The binding site on this histone deacetylase domain-containing protein from Betaproteobacteria posed a mixed chemical problem. Built mostly from loops, it set aromatic and aliphatic side chains among acidic ones, so a binder had to cover nonpolar surface while accommodating the charges beside it. Structures and outcomes alike were computed rather than measured, with each substitution judged by how the predicted interface scored.

Target sequence: MNKIPVFYNPAMVVEIDLESPSPKKPREVVTEWKQNYPIEVIDFVPLREEDFCLAHTTEHVRGIISLRIANGMDTRHQEVVDSLYWTTASFYHAAEHALQYGVAVSPTSGFHHAGHDFSWGFCTFNGLLIAAVKMLNKSQVRRIGIIDFDYHQGDGSEDIIARLALGDRISHRTGKIHYTREKQAFFQELPALLESLKDVDILFYQAGADQHENDPLGGFLNNAEMRERDVQVFRFSKDHGIPIVWNLAGGYQEERTEQGRCIQKVLDIHNATMEACMGIYLNNPV

Starting minibinder, 65 residues: MEGLEPEQRENKLRALKVFEKLLFKQTAEQMKKIVEDPDIPSDEDKAEKIAAVLEERKDTVEDLF

Helix 1 of the binder supplied most of the starting interface. Its Ala15, Val18, Phe19, Leu22, Leu23 and Gln26 lay along a surface formed by target Phe118, Trp120, Phe122, Pro216 and Leu217. Binder Arg14, Lys25 and Lys33 formed salt bridges with target Glu254, Asp74 and Asp117, respectively, while helix 2 placed Glu56 and Arg57 near target Asp155. Each candidate was made from the working design, the best binder up to that point.

## Candidate 1: F19L and L22F

Together, F19L and L22F in helix 1 scored far below the starting design and were dropped. Binder Phe19 had rested against target Trp120 and Leu217, and binder Leu22 against target Gly121 and Phe122. The candidate could not be placed reliably on the target, so its new contacts were unknown. Moving the aromatic ring one helical turn may have left a gap at one position or crowded the other.

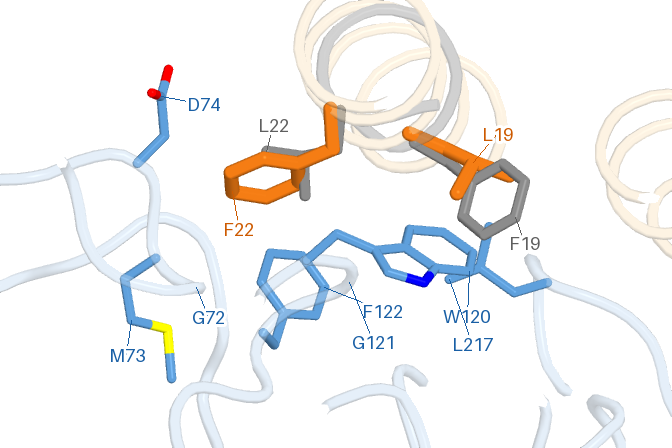
F19L and L22F, with old side chains in gray, new ones in orange and target residues, including Trp120, Phe122 and Leu217, in blue. The close-ups each come from a single predicted structure, whose polar contacts are dashed; some don't hold up in repeat predictions, and the text doesn't count them.

## Candidate 2: Q30S

Q30S scored about level with the working design, which stayed as it was. In helix 1, binder Gln30 had only grazed target Phe118, and the shorter serine made no consistent contact. So marginal a contact apparently contributed little.

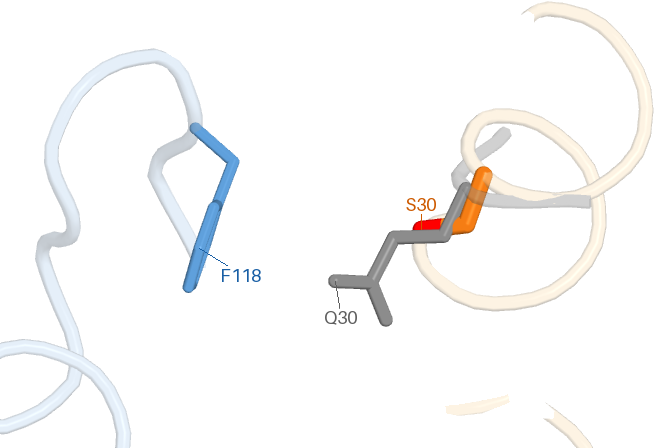
Q30S beside target Phe118.

## Candidate 3: K25R and E62W

The candidate carrying K25R and E62W scored below the working design and was set aside. Binder Lys25 in helix 1 had lain against target Asp74 in a salt bridge, whereas binder Glu62 in helix 2 had scarcely reached target Arg181. No dependable arrangement of the new complex emerged. Arginine's broader charged group or tryptophan's bulk could have been responsible, but their effects could not be separated.

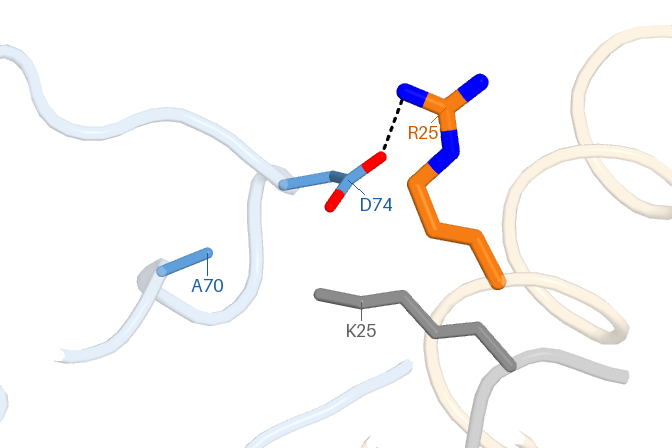
K25R with target Ala70 and Asp74.

## Candidate 4: K33R and L64D

Combining K33R with L64D left the score essentially unchanged, and neither was kept. Binder Arg33 preserved the lysine's salt bridge to target Asp117 and its hydrogen bond to that residue's backbone. In helix 2, binder Leu64 had brushed target His152 and Leu217, while the aspartate settled against His152 and paired with target Arg181. The added charge pair brought no evident benefit, perhaps because exposed salt bridges compete with water.

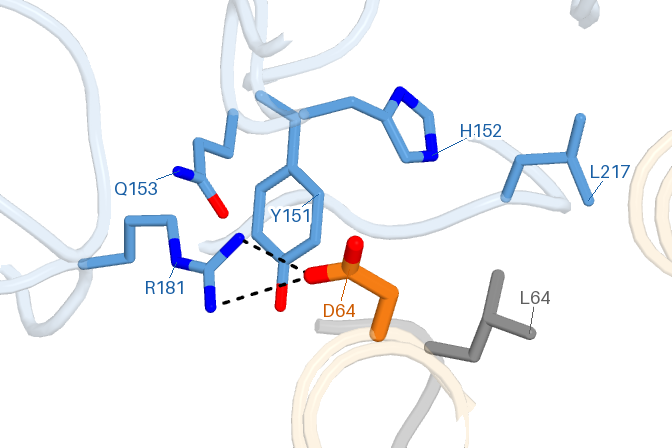
L64D among target His152, Arg181 and Leu217.

## Candidate 5: E7D and K33R

With E7D and K33R, the candidate scored below the working design and was discarded. Binder Glu7, early in helix 1, had leaned on target Glu255 despite their like charges; aspartate lost that packing but remained close enough for repulsion. This time binder Arg33 only skimmed target Asp117 and Phe118, without the salt bridge or hydrogen bond. Either loss could have mattered, although the tolerance of K33R in candidate 4 cast suspicion on E7D or on the combination.

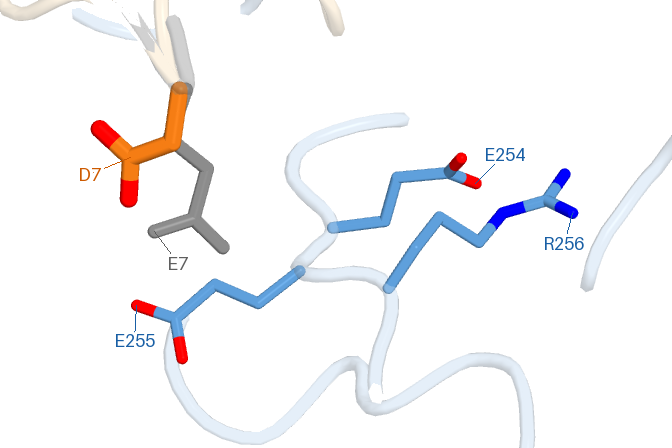
E7D near target Glu254, Glu255 and Arg256.

## Candidate 6: Q26H

Q26H scored far above the working design and was carried forward. Binder His26 in helix 1 lay against target Phe118 and Trp120, just as the glutamine had, so the contact partners alone did not explain the gain. A flat, comparatively rigid imidazole plausibly suited these aromatic neighbors better than a flexible side chain ending in an amide.

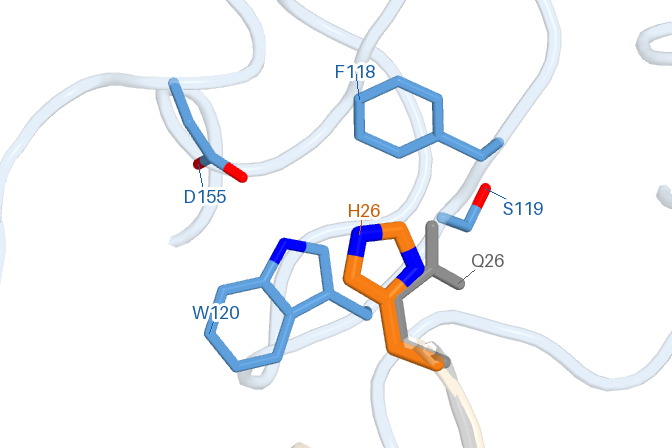
Q26H with target Phe118, Ser119, Trp120 and Asp155.

## Candidate 7: N11K and L64V

The pair N11K and L64V scored below the working design, which now contained His26, and was rejected. In helix 1, binder Lys11 kept the asparagine's hydrogen bond to the backbone of target Glu254 and gained a salt bridge with Glu255, but no longer packed against Pro216. Binder Glu7 also lost its packing with target Glu255 and its hydrogen bond to the Arg256 backbone. Binder Val64 remained as peripheral as the leucine. The rearrangement around position 11 seemed the likelier cause, though it was not tested alone.

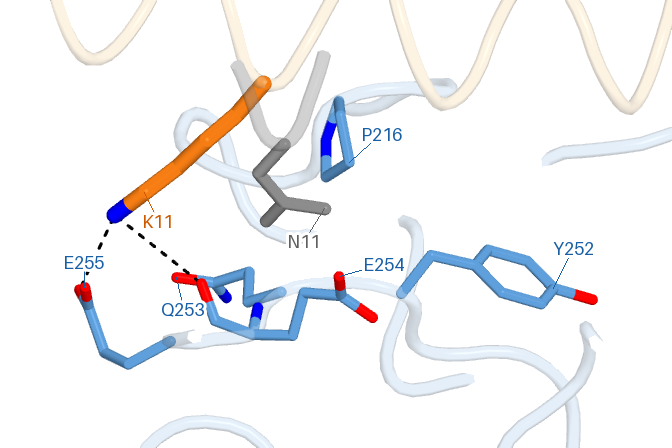
N11K beside target Pro216, Glu254 and Glu255.

## Candidate 8: V18A and F19M

V18A with F19M scored on a par with the working design and was not adopted. Shrinking binder Val18 removed most of its contact with target Glu19 and Phe122. Binder Met19 retained the phenylalanine's partners, target Trp120 and Leu217, and also reached Gly121 and Phe122. The flexible methionine may have compensated for the smaller alanine, or both substitutions may have been harmless.

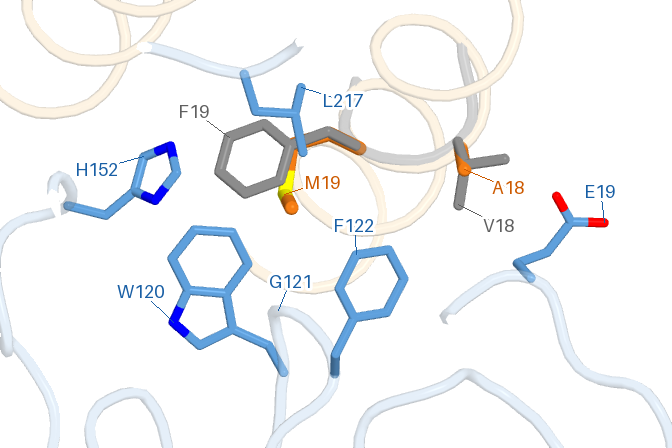
V18A and F19M with target Glu19, Trp120, Phe122 and Leu217.

## Candidate 9: A15M and E56F

Made together, A15M and E56F scored above the working design, and both were kept. Binder Ala15 in helix 1 had touched target Pro216 and Leu217; methionine extended that reach to Phe122 and Tyr252. In helix 2, binder Glu56 had only glanced off target Gln153, whereas phenylalanine rested on Trp120, Gln153 and Asp155. Elsewhere, binder Arg14 gained a salt bridge with target Glu19, while binder Asn11 and Lys12 lost hydrogen bonds to the target backbone. Fuller nonpolar coverage and removal of an acid near target Asp155 were both plausible explanations, and neither substitution could be credited alone.

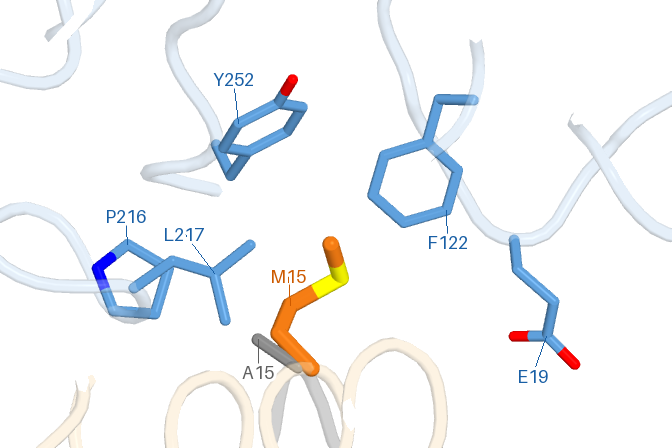
A15M among target Phe122, Pro216, Leu217 and Tyr252.

## Candidate 10: L16V and D59N

The score hardly moved with L16V and D59N, so the working design stood. Binder position 16 in helix 1 only skirted target Pro216 and Leu217 with either side chain. In helix 2, binder Asn59 gave up the aspartate's faint contact with target Lys176, and binder Asp63 lost its salt bridge with target Arg181, apparently at little cost.

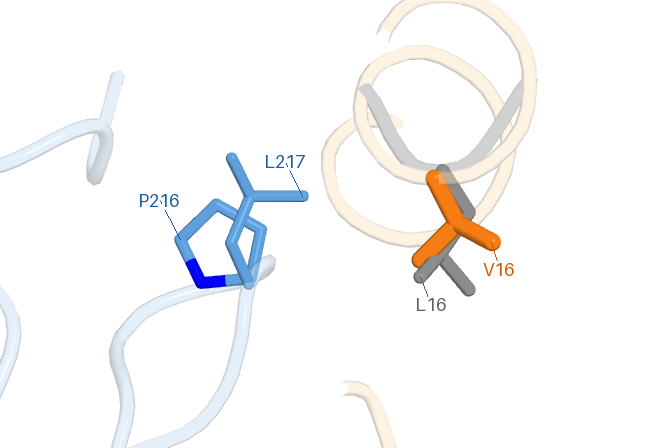
L16V near target Pro216 and Leu217.

## Candidate 11: L23F

On its own, L23F scored below the working design and was dropped. Both leucine and phenylalanine at this helix 1 position met target Trp120, but binder Phe19, one turn away, lost its contacts with target Phe122 and His152. The larger ring probably disturbed its neighbor's fit without gaining a new partner itself.

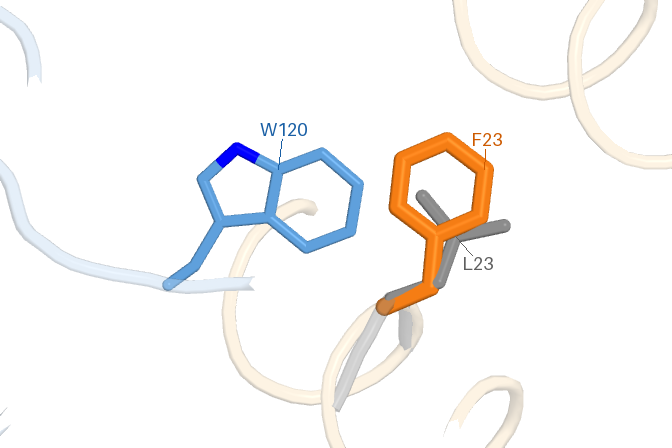
L23F beside target Trp120.

## Candidate 12: Q8A and F19Y

Q8A plus F19Y scored about the same as the working design and was not retained. Alanine removed binder Gln8's fringe contacts with target Asn214, Gln253 and Lys265. Binder Tyr19 kept the ring against target Trp120, Phe122, His152 and Leu217 and added a hydrogen bond to target His113. That bond may only have repaid the cost of taking a hydroxyl out of water.

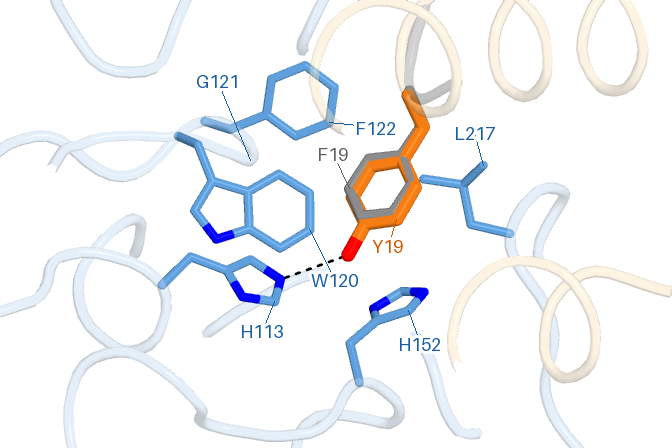
F19Y with target His113, Trp120, Phe122, His152 and Leu217.

## Candidate 13: L16Q

The L16Q candidate scored roughly even with the working design and did not replace it. Binder Gln16, like the leucine, made only light contact with target Pro216 and Leu217. Tolerance of a polar amide, as of valine earlier, suggested that this position lay outside the tightly packed region.

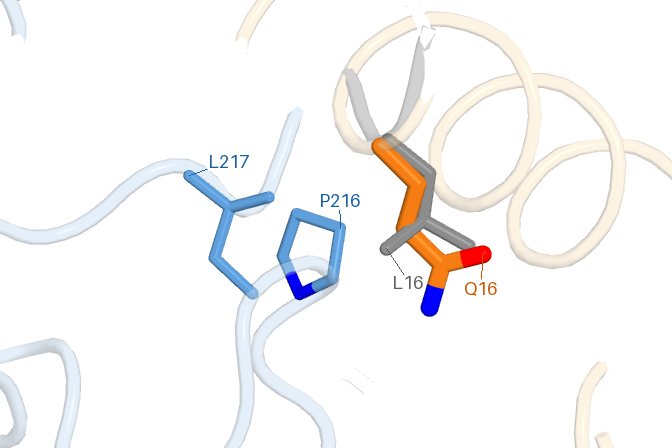
L16Q alongside target Pro216 and Leu217.

## Candidate 14: E7L

E7L made no appreciable difference to the score and was left out. Binder Leu7 lay against target Glu255 without the glutamate's charge repulsion. Meanwhile binder Arg14 lost its salt bridges with target Glu19 and Glu254, moved away from the like charge of target Arg261 and came against Arg256. Favorable and unfavorable changes may have cancelled.

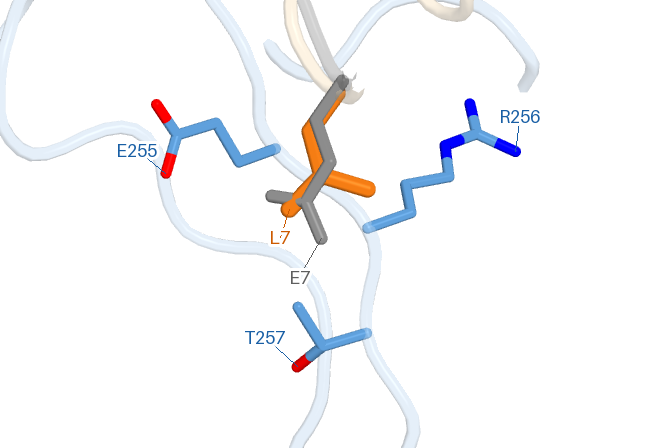
E7L near target Glu255, Arg256 and Thr257.

## Candidate 15: K12R and H26Q

Pairing K12R with H26Q gave a score below that of the working design, so both were discarded. In helix 1, binder Arg12 kept the lysine's contact with target Pro216 and added a hydrogen bond to its backbone. Binder Gln26 still met target Phe118 and Trp120, while binder Asp63 lost its packing against target Tyr151. Given candidate 6, removing the histidine was the likeliest cause, although K12R could have contributed.

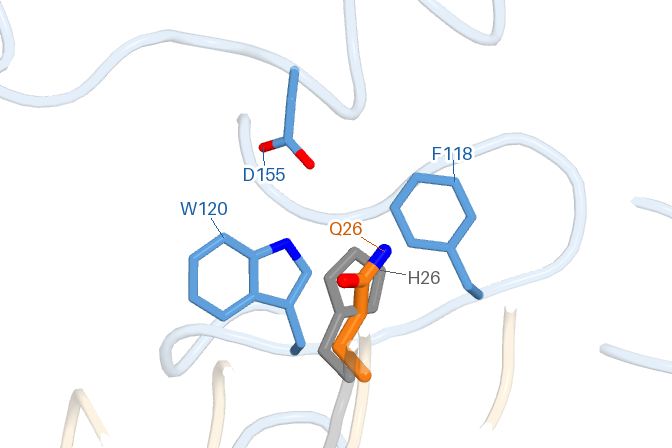
H26Q with target Phe118, Trp120 and Asp155.

## Candidate 16: E2P and D59N

E2P and D59N together scored about level with the working design, which was left unchanged. Binder position 2, in a loop, had no lasting contact with the target as either residue. Binder Asn59 again fell out of reach of target Lys176, and binder Asp63 lost its salt bridges with target Lys176 and Arg181, suggesting that these helix 2 charge pairs were dispensable.

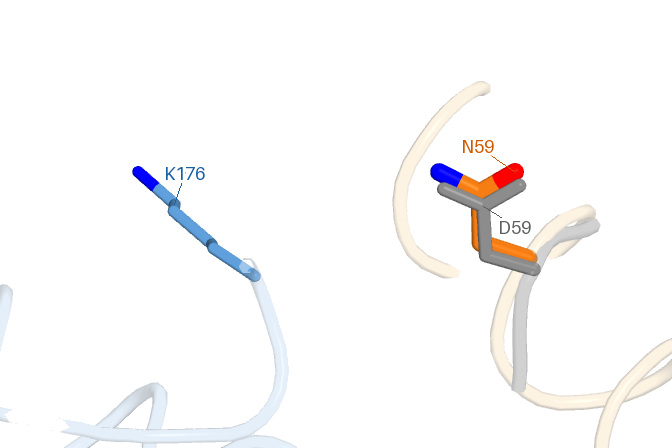
D59N near target Lys176.

## Candidate 17: F19Y and K21R

With F19Y and K21R, the score was comparable to the working design's, and neither was taken up. Binder Tyr19 again preserved the ring's packing and hydrogen-bonded to target His113. In helix 1, binder Arg21 turned the lysine's slight contact with target Asp74 into a salt bridge. That acid already had binder Lys25 as a partner, which may have limited the value of another.

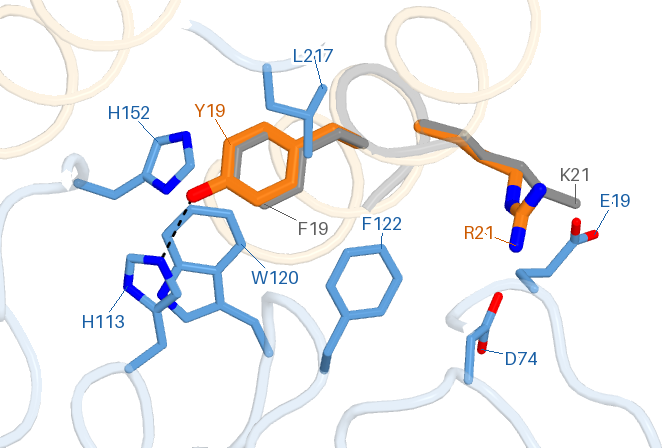
F19Y and K21R with target Asp74, His113, Trp120 and Phe122.

## The final design

The best design overall was candidate 9, which carried A15M, Q26H and E56F. It scored far above the starting design, and its interface was predicted with confidence.

Final sequence: MEGLEPEQRENKLRMLKVFEKLLFKHTAEQMKKIVEDPDIPSDEDKAEKIAAVLEFRKDTVEDLF

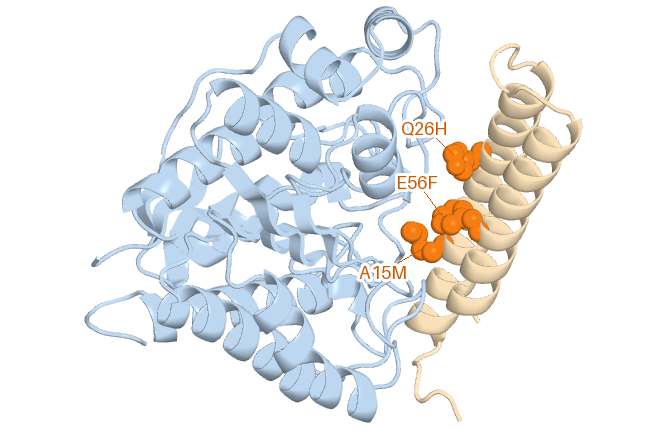
The whole final complex, with the target in pale blue, the binder in pale orange and the A15M, Q26H and E56F side chains as orange spheres.

The predictions favored a closely fitted, largely nonpolar face on binder helix 1. The clearest preference was for histidine over glutamine at position 26, against target Phe118 and Trp120. A long hydrophobic side chain at binder position 15, reaching target Phe122 and Tyr252, was favored jointly with an aromatic one at position 56, beside target Trp120. Binder position 19 suited phenylalanine and, alongside other substitutions, tolerated tyrosine or methionine, while leucine remained the supported choice at 22 and 23. Around this face, binder Arg14, Lys25 and Lys33 met target acids, although their individual contributions were not isolated.

The predictions disfavored phenylalanine at binder position 23 and, most strongly, exchanging the residues at 19 and 22. The pairs K25R with E62W, E7D with K33R, and N11K with L64V were also best avoided. Extra polar contacts, and changes at peripheral binder positions such as 16, 30 and 59, brought no evident gain. Better predicted binding went with side chains whose shape appeared to match the target's aromatic surface without displacing their neighbors.